# Shaping a minibinder against a cupin barrel

Target, the Cupin 2 conserved barrel domain protein from Aminomonas paucivorans (possibly one domain of it): MEDREPVVKRLKDLRCFTAPDGSHLAEVLHPHREELPGDGAFSLSWASVPPGGATLPHLLEGRTETYWYLEGSGAMTVGESRISVEAGTAVLVPPGTVQWVENPGPGTLAFLCLVSPPWTEESDRRA

Starting minibinder, 63 residues: QAFYVLFFGASSEARARFYRRMAEMLRRQLEENPDMSPQRREAIEAAIRALERMIREEEAKAQ

Modelled complex:
Amino acid sequence: MEDREPVVKRLKDLRCFTAPDGSHLAEVLHPHREELPGDGAFSLSWASVPPGGATLPHLLEGRTETYWYLEGSGAMTVGESRISVEAGTAVLVPPGTVQWVENPGPGTLAFLCLVSPPWTEESDRRA
Amino acid sequence: QAFYVLFFGASSEARARFYRRMAEMLRRQLEENPDMSPQRREAIEAAIRALERMIREEEAKAQ
């Protein structure tokens, strides 16, 4: 067993961008975009939705997306279910289920997204 | 694209407009991709049903 240093990521040091679904996103850990220890079983991203905003509907085939809400409150739609979310809420979205997040309030709605297997641009390819 | 979500507001009218735009986008996906998998088509149709329900609820609140 090799001695390995921990991988440490700080949000302030990460590049943020607007994802195709409209959220502001930073990739925190992605085993296919950098060499990470472990089996590469998931990717982790940080995301936020500004006040009065919402993400566009999307789905990931073959991947489970788990949300953990860090800040703010709002509503999430998963398939036909509408869920109230707030800091401390976890939502697991099964593969192939349409989802989006709404932030009707005045503050930022922020959360982590864990995707397993890791998210890839392949999800944007033709059906 | 992402910038259009900034129209979502606190009023029932703004939320209904937002939901209508989303439903229209999803219906266009169904029209433009007639060969999509049955599973993907059902997922999109389920989202449209949810949006239609939410539109009715917001319109009822506006009364």

The site comprises strands of the target's barrel and their neighbouring loops, with a mix of nonpolar and charged side chains. All structures and changes in binding here are computed; none comes from an experiment. Each round makes replacements in the incumbent, the best binder so far. The starting design has no reliably modelled placement on the target.

## The second helix and the N-terminal strand

Problem: What does Ala46→Tyr do in the binder's second helix, where the alanine has no known partner?

Solution: The variant comes out behind in the prediction and is dropped. It too lacks a reliable placement, so contacts cannot explain why.

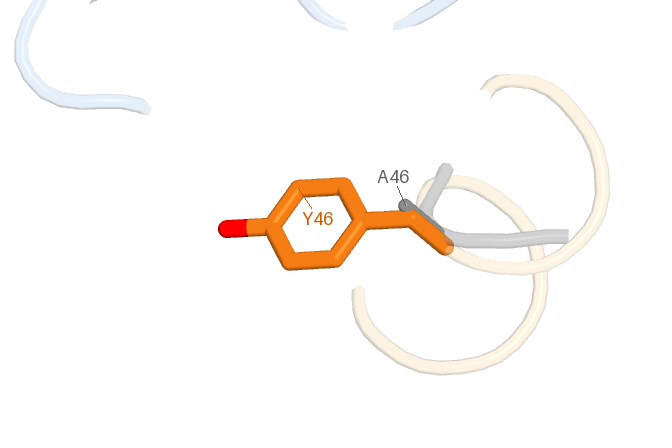
Ala46→Tyr, with no target residue near enough to draw; close-ups show old side chains in gray, new ones in orange and target residues in blue. Here and below, any dashes link polar atoms that lie close in one sampled model; the description keeps to bonds found in a majority of the models.

Problem: Arg49, in the same helix, also has no established contacts. How does Arg49→Gly fare?

Solution: It underperforms in silico, and arginine stays. The placement remains uncertain, though glycine's flexibility may destabilize the helix.

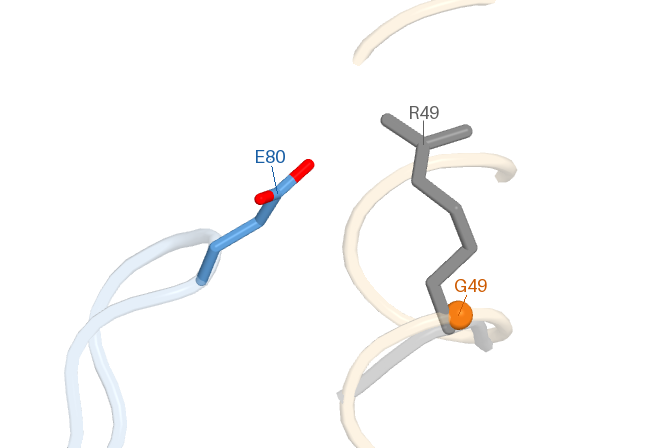
Arg49→Gly, with target Glu80.

Problem: Val5 lies in the binder's N-terminal strand, with no partner yet assigned. What follows from Val5→Ile?

Solution: Predicted affinity increases, and this becomes the incumbent. The binder now has a credible placement, with Ile5 against target Leu56. Isoleucine keeps the branching that suits a strand, and its extra carbon probably improves nonpolar packing.

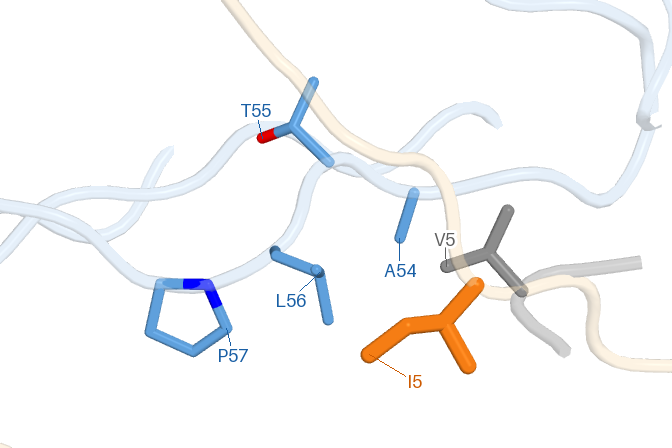
Val5→Ile, with target Ala54, Thr55, Leu56 and Pro57.

Problem: Leu6 grazes target Asp21, Gly52 and Gly53, Leu26 in the first helix rests on target Pro57, and Ala47 in the second meets target Val98. What comes of Leu6→Val/Leu26→Arg/Ala47→Leu?

Solution: The variant falls far behind in the prediction and loses its defined placement. A charge at 26 or extra bulk at 47 could disturb packing, but no single replacement can be blamed.

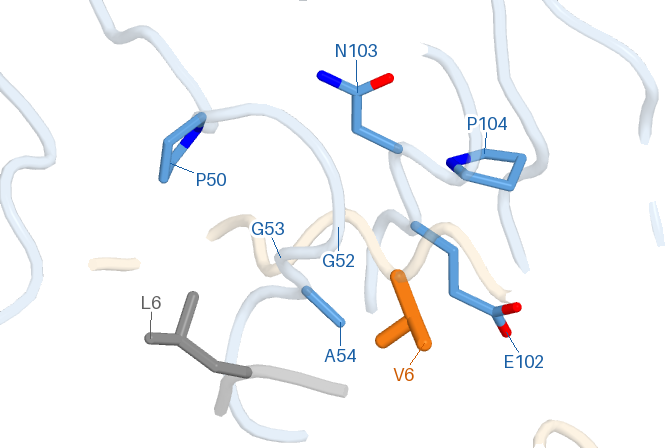
Leu6→Val overlaid on the earlier pose, with target Gly52, Gly53, Ala54 and Glu102.

Problem: Tyr4 touches target Ser23, Phe7 covers target Gly52 and Gly53, and Tyr19 in the first helix hydrogen-bonds to target Arg82 and Glu102. What is the effect of Tyr4→Leu/Phe7→Arg/Tyr19→Ser?

Solution: Predicted affinity decreases sharply, and the incumbent stands. No dependable complex emerges. Losing these aromatic rings together probably costs too much packing, although their individual shares are unknown.

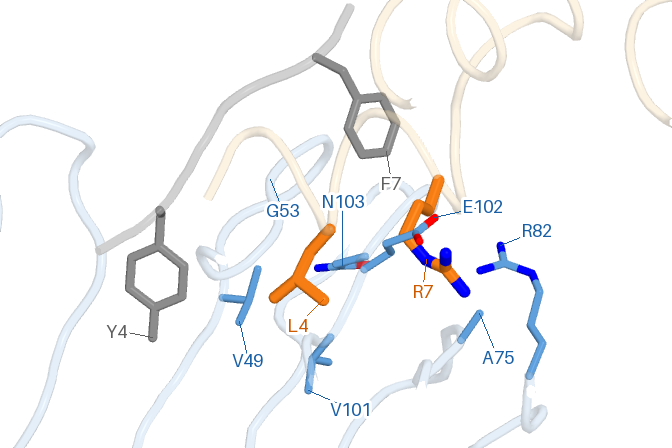
Phe7→Arg and Tyr4→Leu overlaid on the earlier pose, with target Val49, Gly53, Arg82 and Glu102.

## The strand's flanks and the first helix

Problem: Ala2, at the start of the strand, makes no lasting contact with the target. What happens with Ala2→Arg?

Solution: It outperforms the incumbent in silico and is carried forward. Arg2 lies against target Leu25 and Trp119, hydrogen-bonds to Ser45 and forms a salt bridge with Glu65. Its long stem and positive tip seem to suit this partly nonpolar, partly acidic patch. Meanwhile, binder Ile5 gains target Asp21, and binder Leu26 leaves target Pro57.

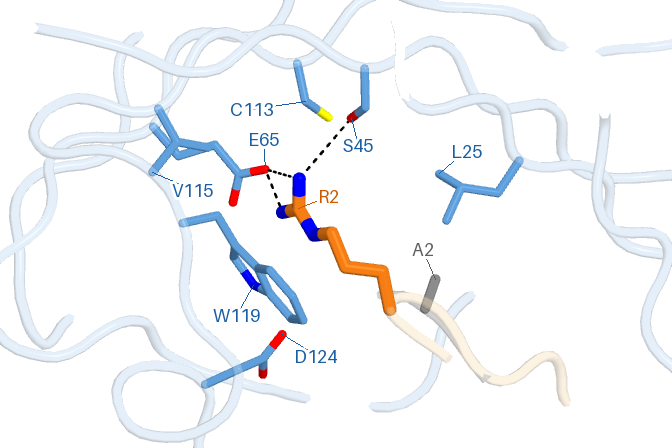
Ala2→Arg, with target Leu25, Ser45, Glu65 and Trp119.

Problem: Phe7 now rests on target Asp21, Pro50, Gly52 and Gly53. How does Phe7→Leu compare?

Solution: It comes out far behind in the prediction. Leu7 holds no consistent contact, suggesting that nonpolar character alone is insufficient. Glycines leave backbone exposed, which a flat ring can cover well.

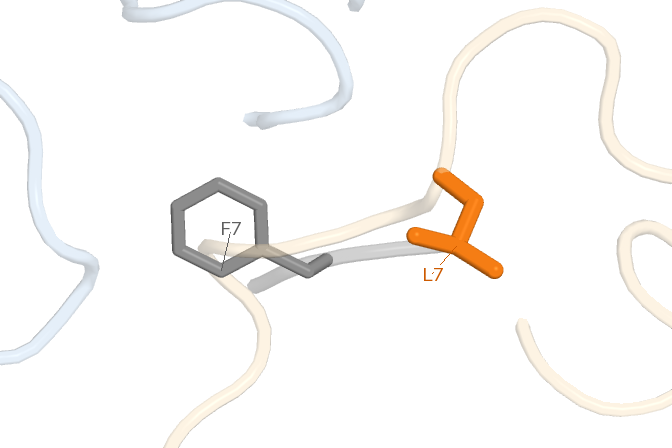
Phe7→Leu, with the old binder overlaid on the new pose and no target residue near enough to draw.

Problem: What does Phe7→Gln do against that same proline and glycine surface?

Solution: Predicted affinity decreases steeply, so Phe7 stays. Gln7 only brushes target Gly52. Like leucine, it lacks the broad face that this surface appears to favor.

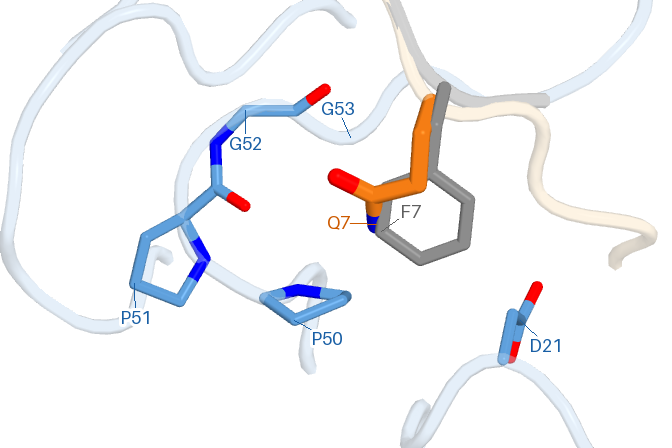
Phe7→Gln, with target Asp21, Pro50, Gly52 and Gly53.

Problem: Arg2 engages target Leu25, Ser45, Glu65 and Trp119. What results from reversing its charge with Arg2→Asp?

Solution: The variant underperforms in silico. Asp2 finds no stable partner, and binder Phe3 loses target His58, Phe111 and Cys113, although binder Leu26 regains target Pro57. Aspartate is probably too short, and Glu65 may repel it.

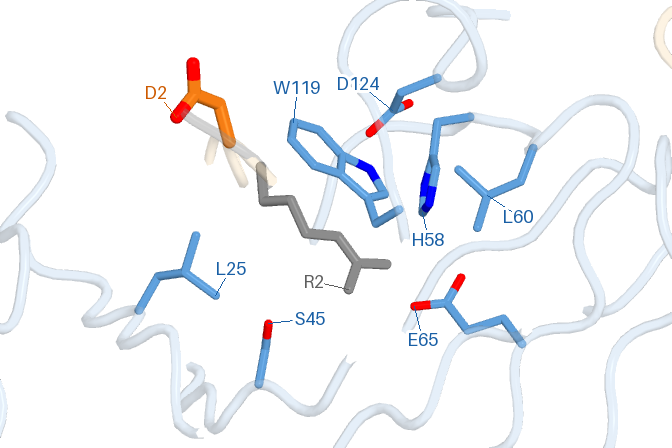
Arg2→Asp, with target Leu25, Ser45, Glu65 and Trp119.

Problem: Tyr19 packs against target Glu102 and hydrogen-bonds to it and to Arg82. How does Tyr19→Glu fare?

Solution: It lands far behind in the prediction, without a reliable placement. Glutamate could in principle pair with Arg82, but it removes the ring and likely puts negative charge beside Glu102.

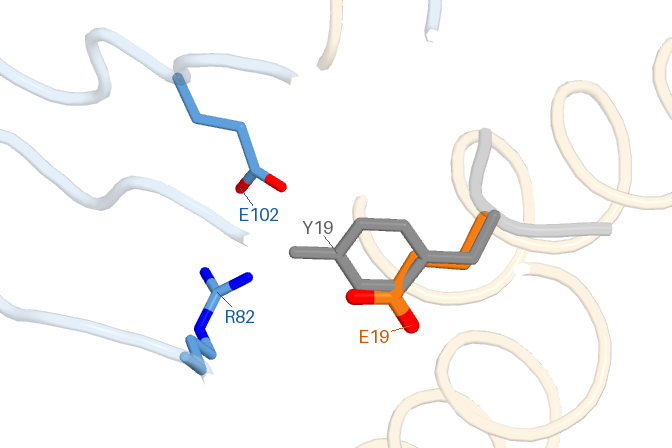
Tyr19→Glu, with target Arg82 and Glu102.

Problem: What about Tyr19→Leu, an uncharged replacement facing the same target pair?

Solution: Again predicted affinity decreases greatly, and Tyr19 is retained. The placement is uncertain here too, so charge repulsion cannot be the whole story. Tyrosine's ring and far-reaching hydroxyl probably work together.

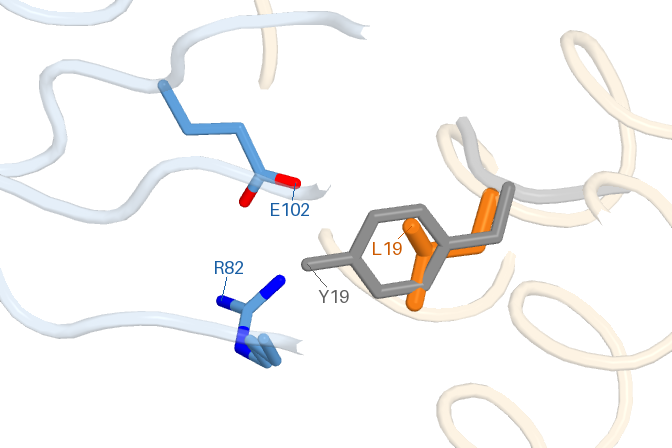
Tyr19→Leu, with target Arg82 and Glu102.

Problem: Arg2→Ser puts a small polar group in place of the side chain that bridges to target Glu65. What follows?

Solution: The variant comes out behind in the prediction. Ser2 merely skims target Leu25, Trp119 and Asp124, while binder Leu26 returns to target Pro57. Even without an opposing charge, losing arginine's reach and salt bridge appears costly.

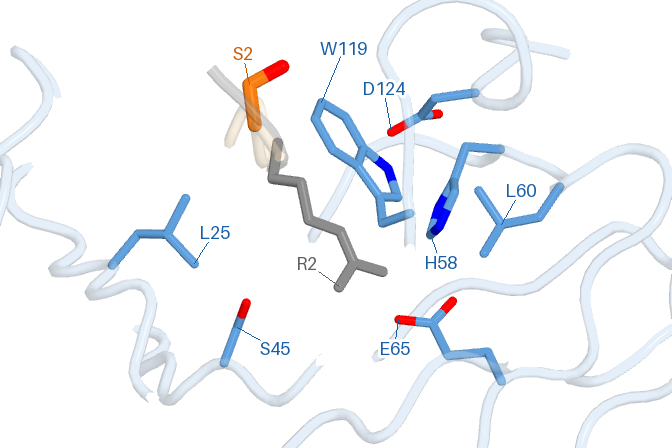
Arg2→Ser, with target Leu25, Glu65, Trp119 and Asp124.

## The paired strand and its ends

Problem: Arg2 bridges to target Glu65, and Tyr4 now pairs backbone to backbone with target Leu56. Ile5 touches target Asp21, Ser23, Val49, Pro50 and Gly53 through Thr55. What does Arg2→Val/Tyr4→Phe/Ile5→Val do?

Solution: It underperforms in silico and is set aside. Phe4 preserves the pairing, but Val2 makes only glancing contact, and Val5 loses target Val49, Thr55 and a backbone hydrogen bond to Asp21. Binder Gln1 picks up target Glu65 and Trp119, apparently without compensating. Earlier rounds point toward positions 2 and 5, though this one cannot separate them.

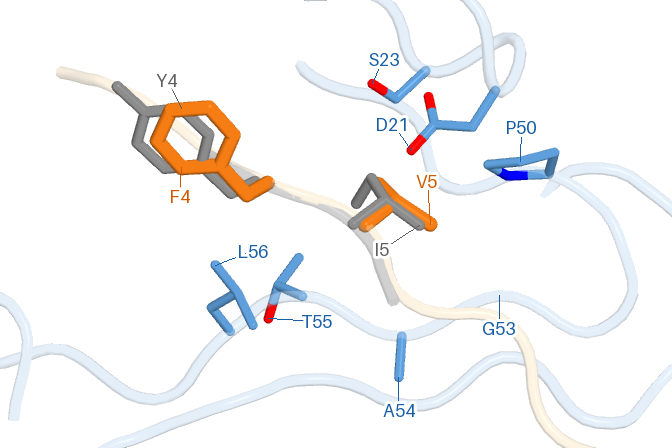
Ile5→Val and Tyr4→Phe, with target Asp21, Pro50, Thr55 and Leu56.

Problem: Gln1, at the binder's tip, leans on target Phe17. What is the effect of Gln1→Leu?

Solution: Predicted affinity is essentially unchanged, and the incumbent keeps its place. Leu1 touches the same Phe17, so either side chain seems adequate for this contact.

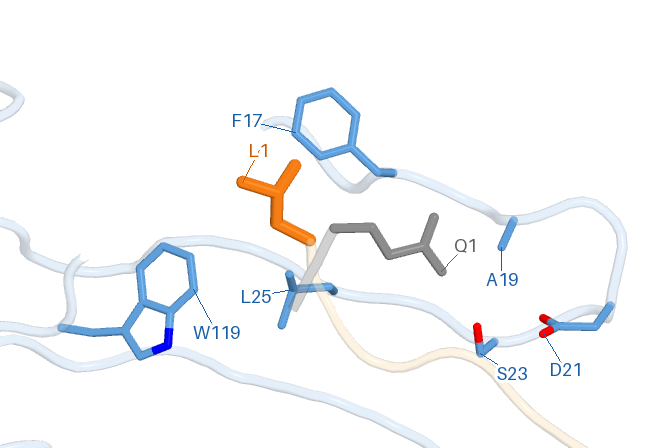
Gln1→Leu, with target Phe17, Leu25 and Trp119.

Problem: Gln1 touches target Phe17, and Phe3 sits among target Leu25, Ala47, Thr55, His58, Phe111 and Cys113. Arg49 forms a salt bridge with target Glu80. How does Gln1→Phe/Phe3→Tyr/Arg49→Tyr fare?

Solution: It underperforms badly in silico, with no trustworthy placement. A hydroxyl may fit poorly in Phe3's largely nonpolar pocket, and tyrosine cannot form Arg49's salt bridge, but the causes remain entangled.

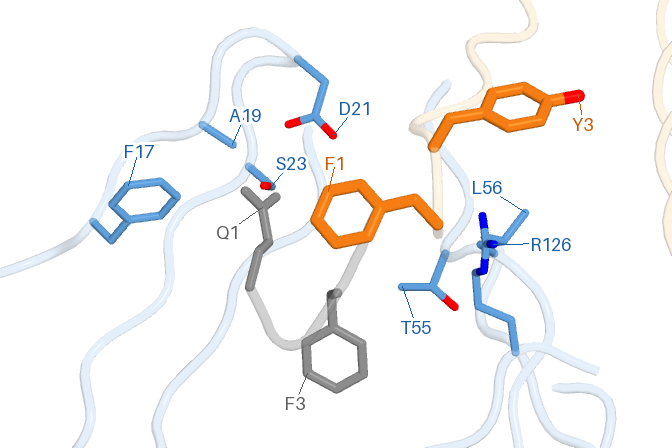
Phe3→Tyr and Gln1→Phe overlaid on the earlier pose, with target Phe17, Ser23, Thr55 and Leu56.

Problem: Phe8, just past the strand, makes a backbone hydrogen bond with target Gly52 and also packs against Gly53, Ala54, Glu102 and Pro104. What comes of Phe8→His?

Solution: Predicted affinity decreases heavily, so the replacement is discarded. The complex is no longer well defined. Histidine's more polar ring probably suits the surface around Ala54 and Pro104 less well.

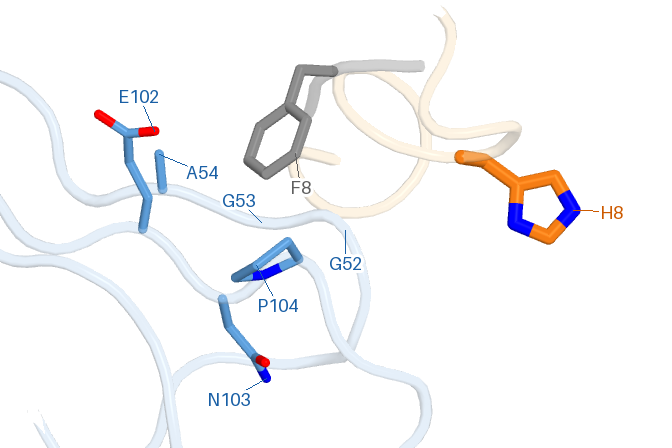
Phe8→His overlaid on the earlier pose, with target Gly52, Ala54, Glu102 and Pro104.

## The second helix and the strand's far end

Problem: Met54, in the binder's second helix, rests on target Arg82 and Trp100. What happens with Met54→Tyr?

Solution: The variant comes out far ahead in the prediction and becomes the incumbent. Tyr54 keeps the contact with Arg82 and hydrogen-bonds to target Thr77, while binder Leu26 regains target Pro57. A rigid ring with a polar tip likely anchors the helix better than flexible methionine.

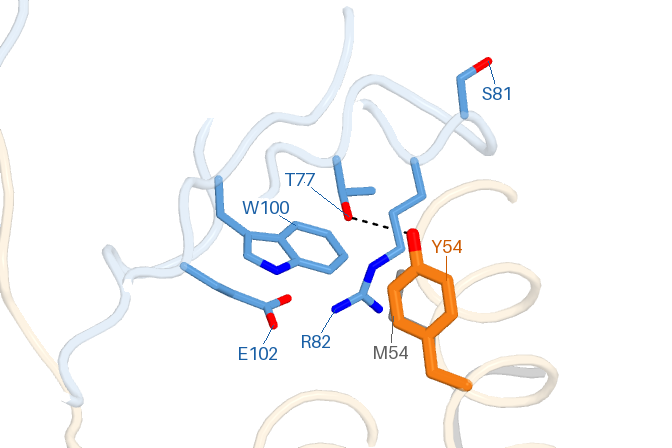
Met54→Tyr, with target Thr77, Arg82 and Trp100.

Problem: Leu6 now pairs with target Ala54's backbone and packs on Leu56, Phe8 spans target Gly52 to Ala54 plus Glu102 and Pro104, and Gln39 in the second helix has no regular partner. What does Leu6→Val/Phe8→Met/Gln39→Glu do?

Solution: It outperforms the incumbent in silico, and all three replacements are kept. Val6 preserves leucine's contacts, Met8 keeps all of phenylalanine's but Gly53, and Glu39 stays off the target. Binder Gln1 gains hydrogen bonds to target Glu27 and Glu65, and binder Phe3 reaches target Tyr67, while Ile5 and Phe7 shed some packing. The strand may be seated better, but no single replacement earns the credit.

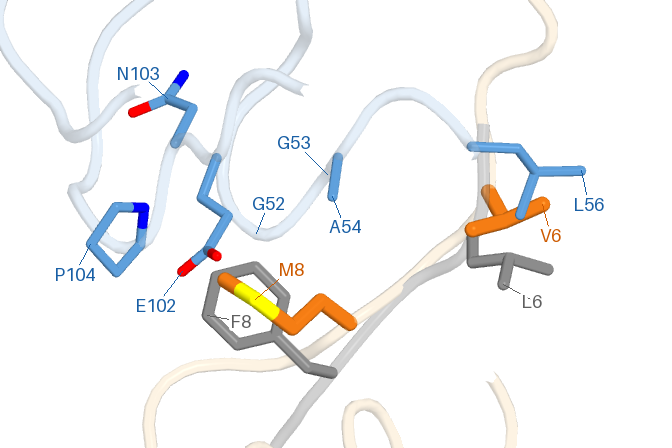
Phe8→Met and Leu6→Val, with target Gly52, Ala54, Leu56 and Pro104.

## What the target favors

The best design carries Ala2→Arg/Val5→Ile/Leu6→Val/Phe8→Met/Gln39→Glu/Met54→Tyr. It has a confidently modelled interface and comes out far ahead of the start in the prediction.

Its sequence: QRFYIVFMGASSEARARFYRRMAEMLRRQLEENPDMSPERREAIEAAIRALERYIREEEAKAQ

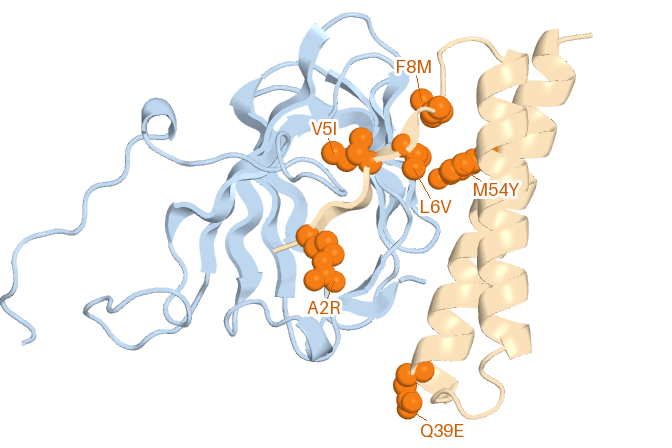
The final complex, with the target in pale blue, the binder in pale orange and side chains that differ from the start as orange spheres.

The predictions favor a binder strand whose backbone pairs with target Leu56, Ala54 and Gly52, through positions 4, 6, 8 and 9. Phe3 fills the neighbouring pocket, though it is never replaced alone. They prefer a long, positive side chain at 2, isoleucine over valine at 5, a flat aromatic ring at 7 and a sizeable nonpolar group at 8. In the final model, Arg2 still lies on target Trp119, but its salt bridge shifts to Glu121.

On the helices, the predictions favor tyrosine at 19 and 54, where rings pack and hydroxyls can reach the target's Arg82, Glu102 and Thr77. Arg49 pairs with target Glu80 and appears worth keeping. They disfavor short or acidic residues at 2, leucine or glutamine at 7, histidine at 8, and glutamate or leucine at 19.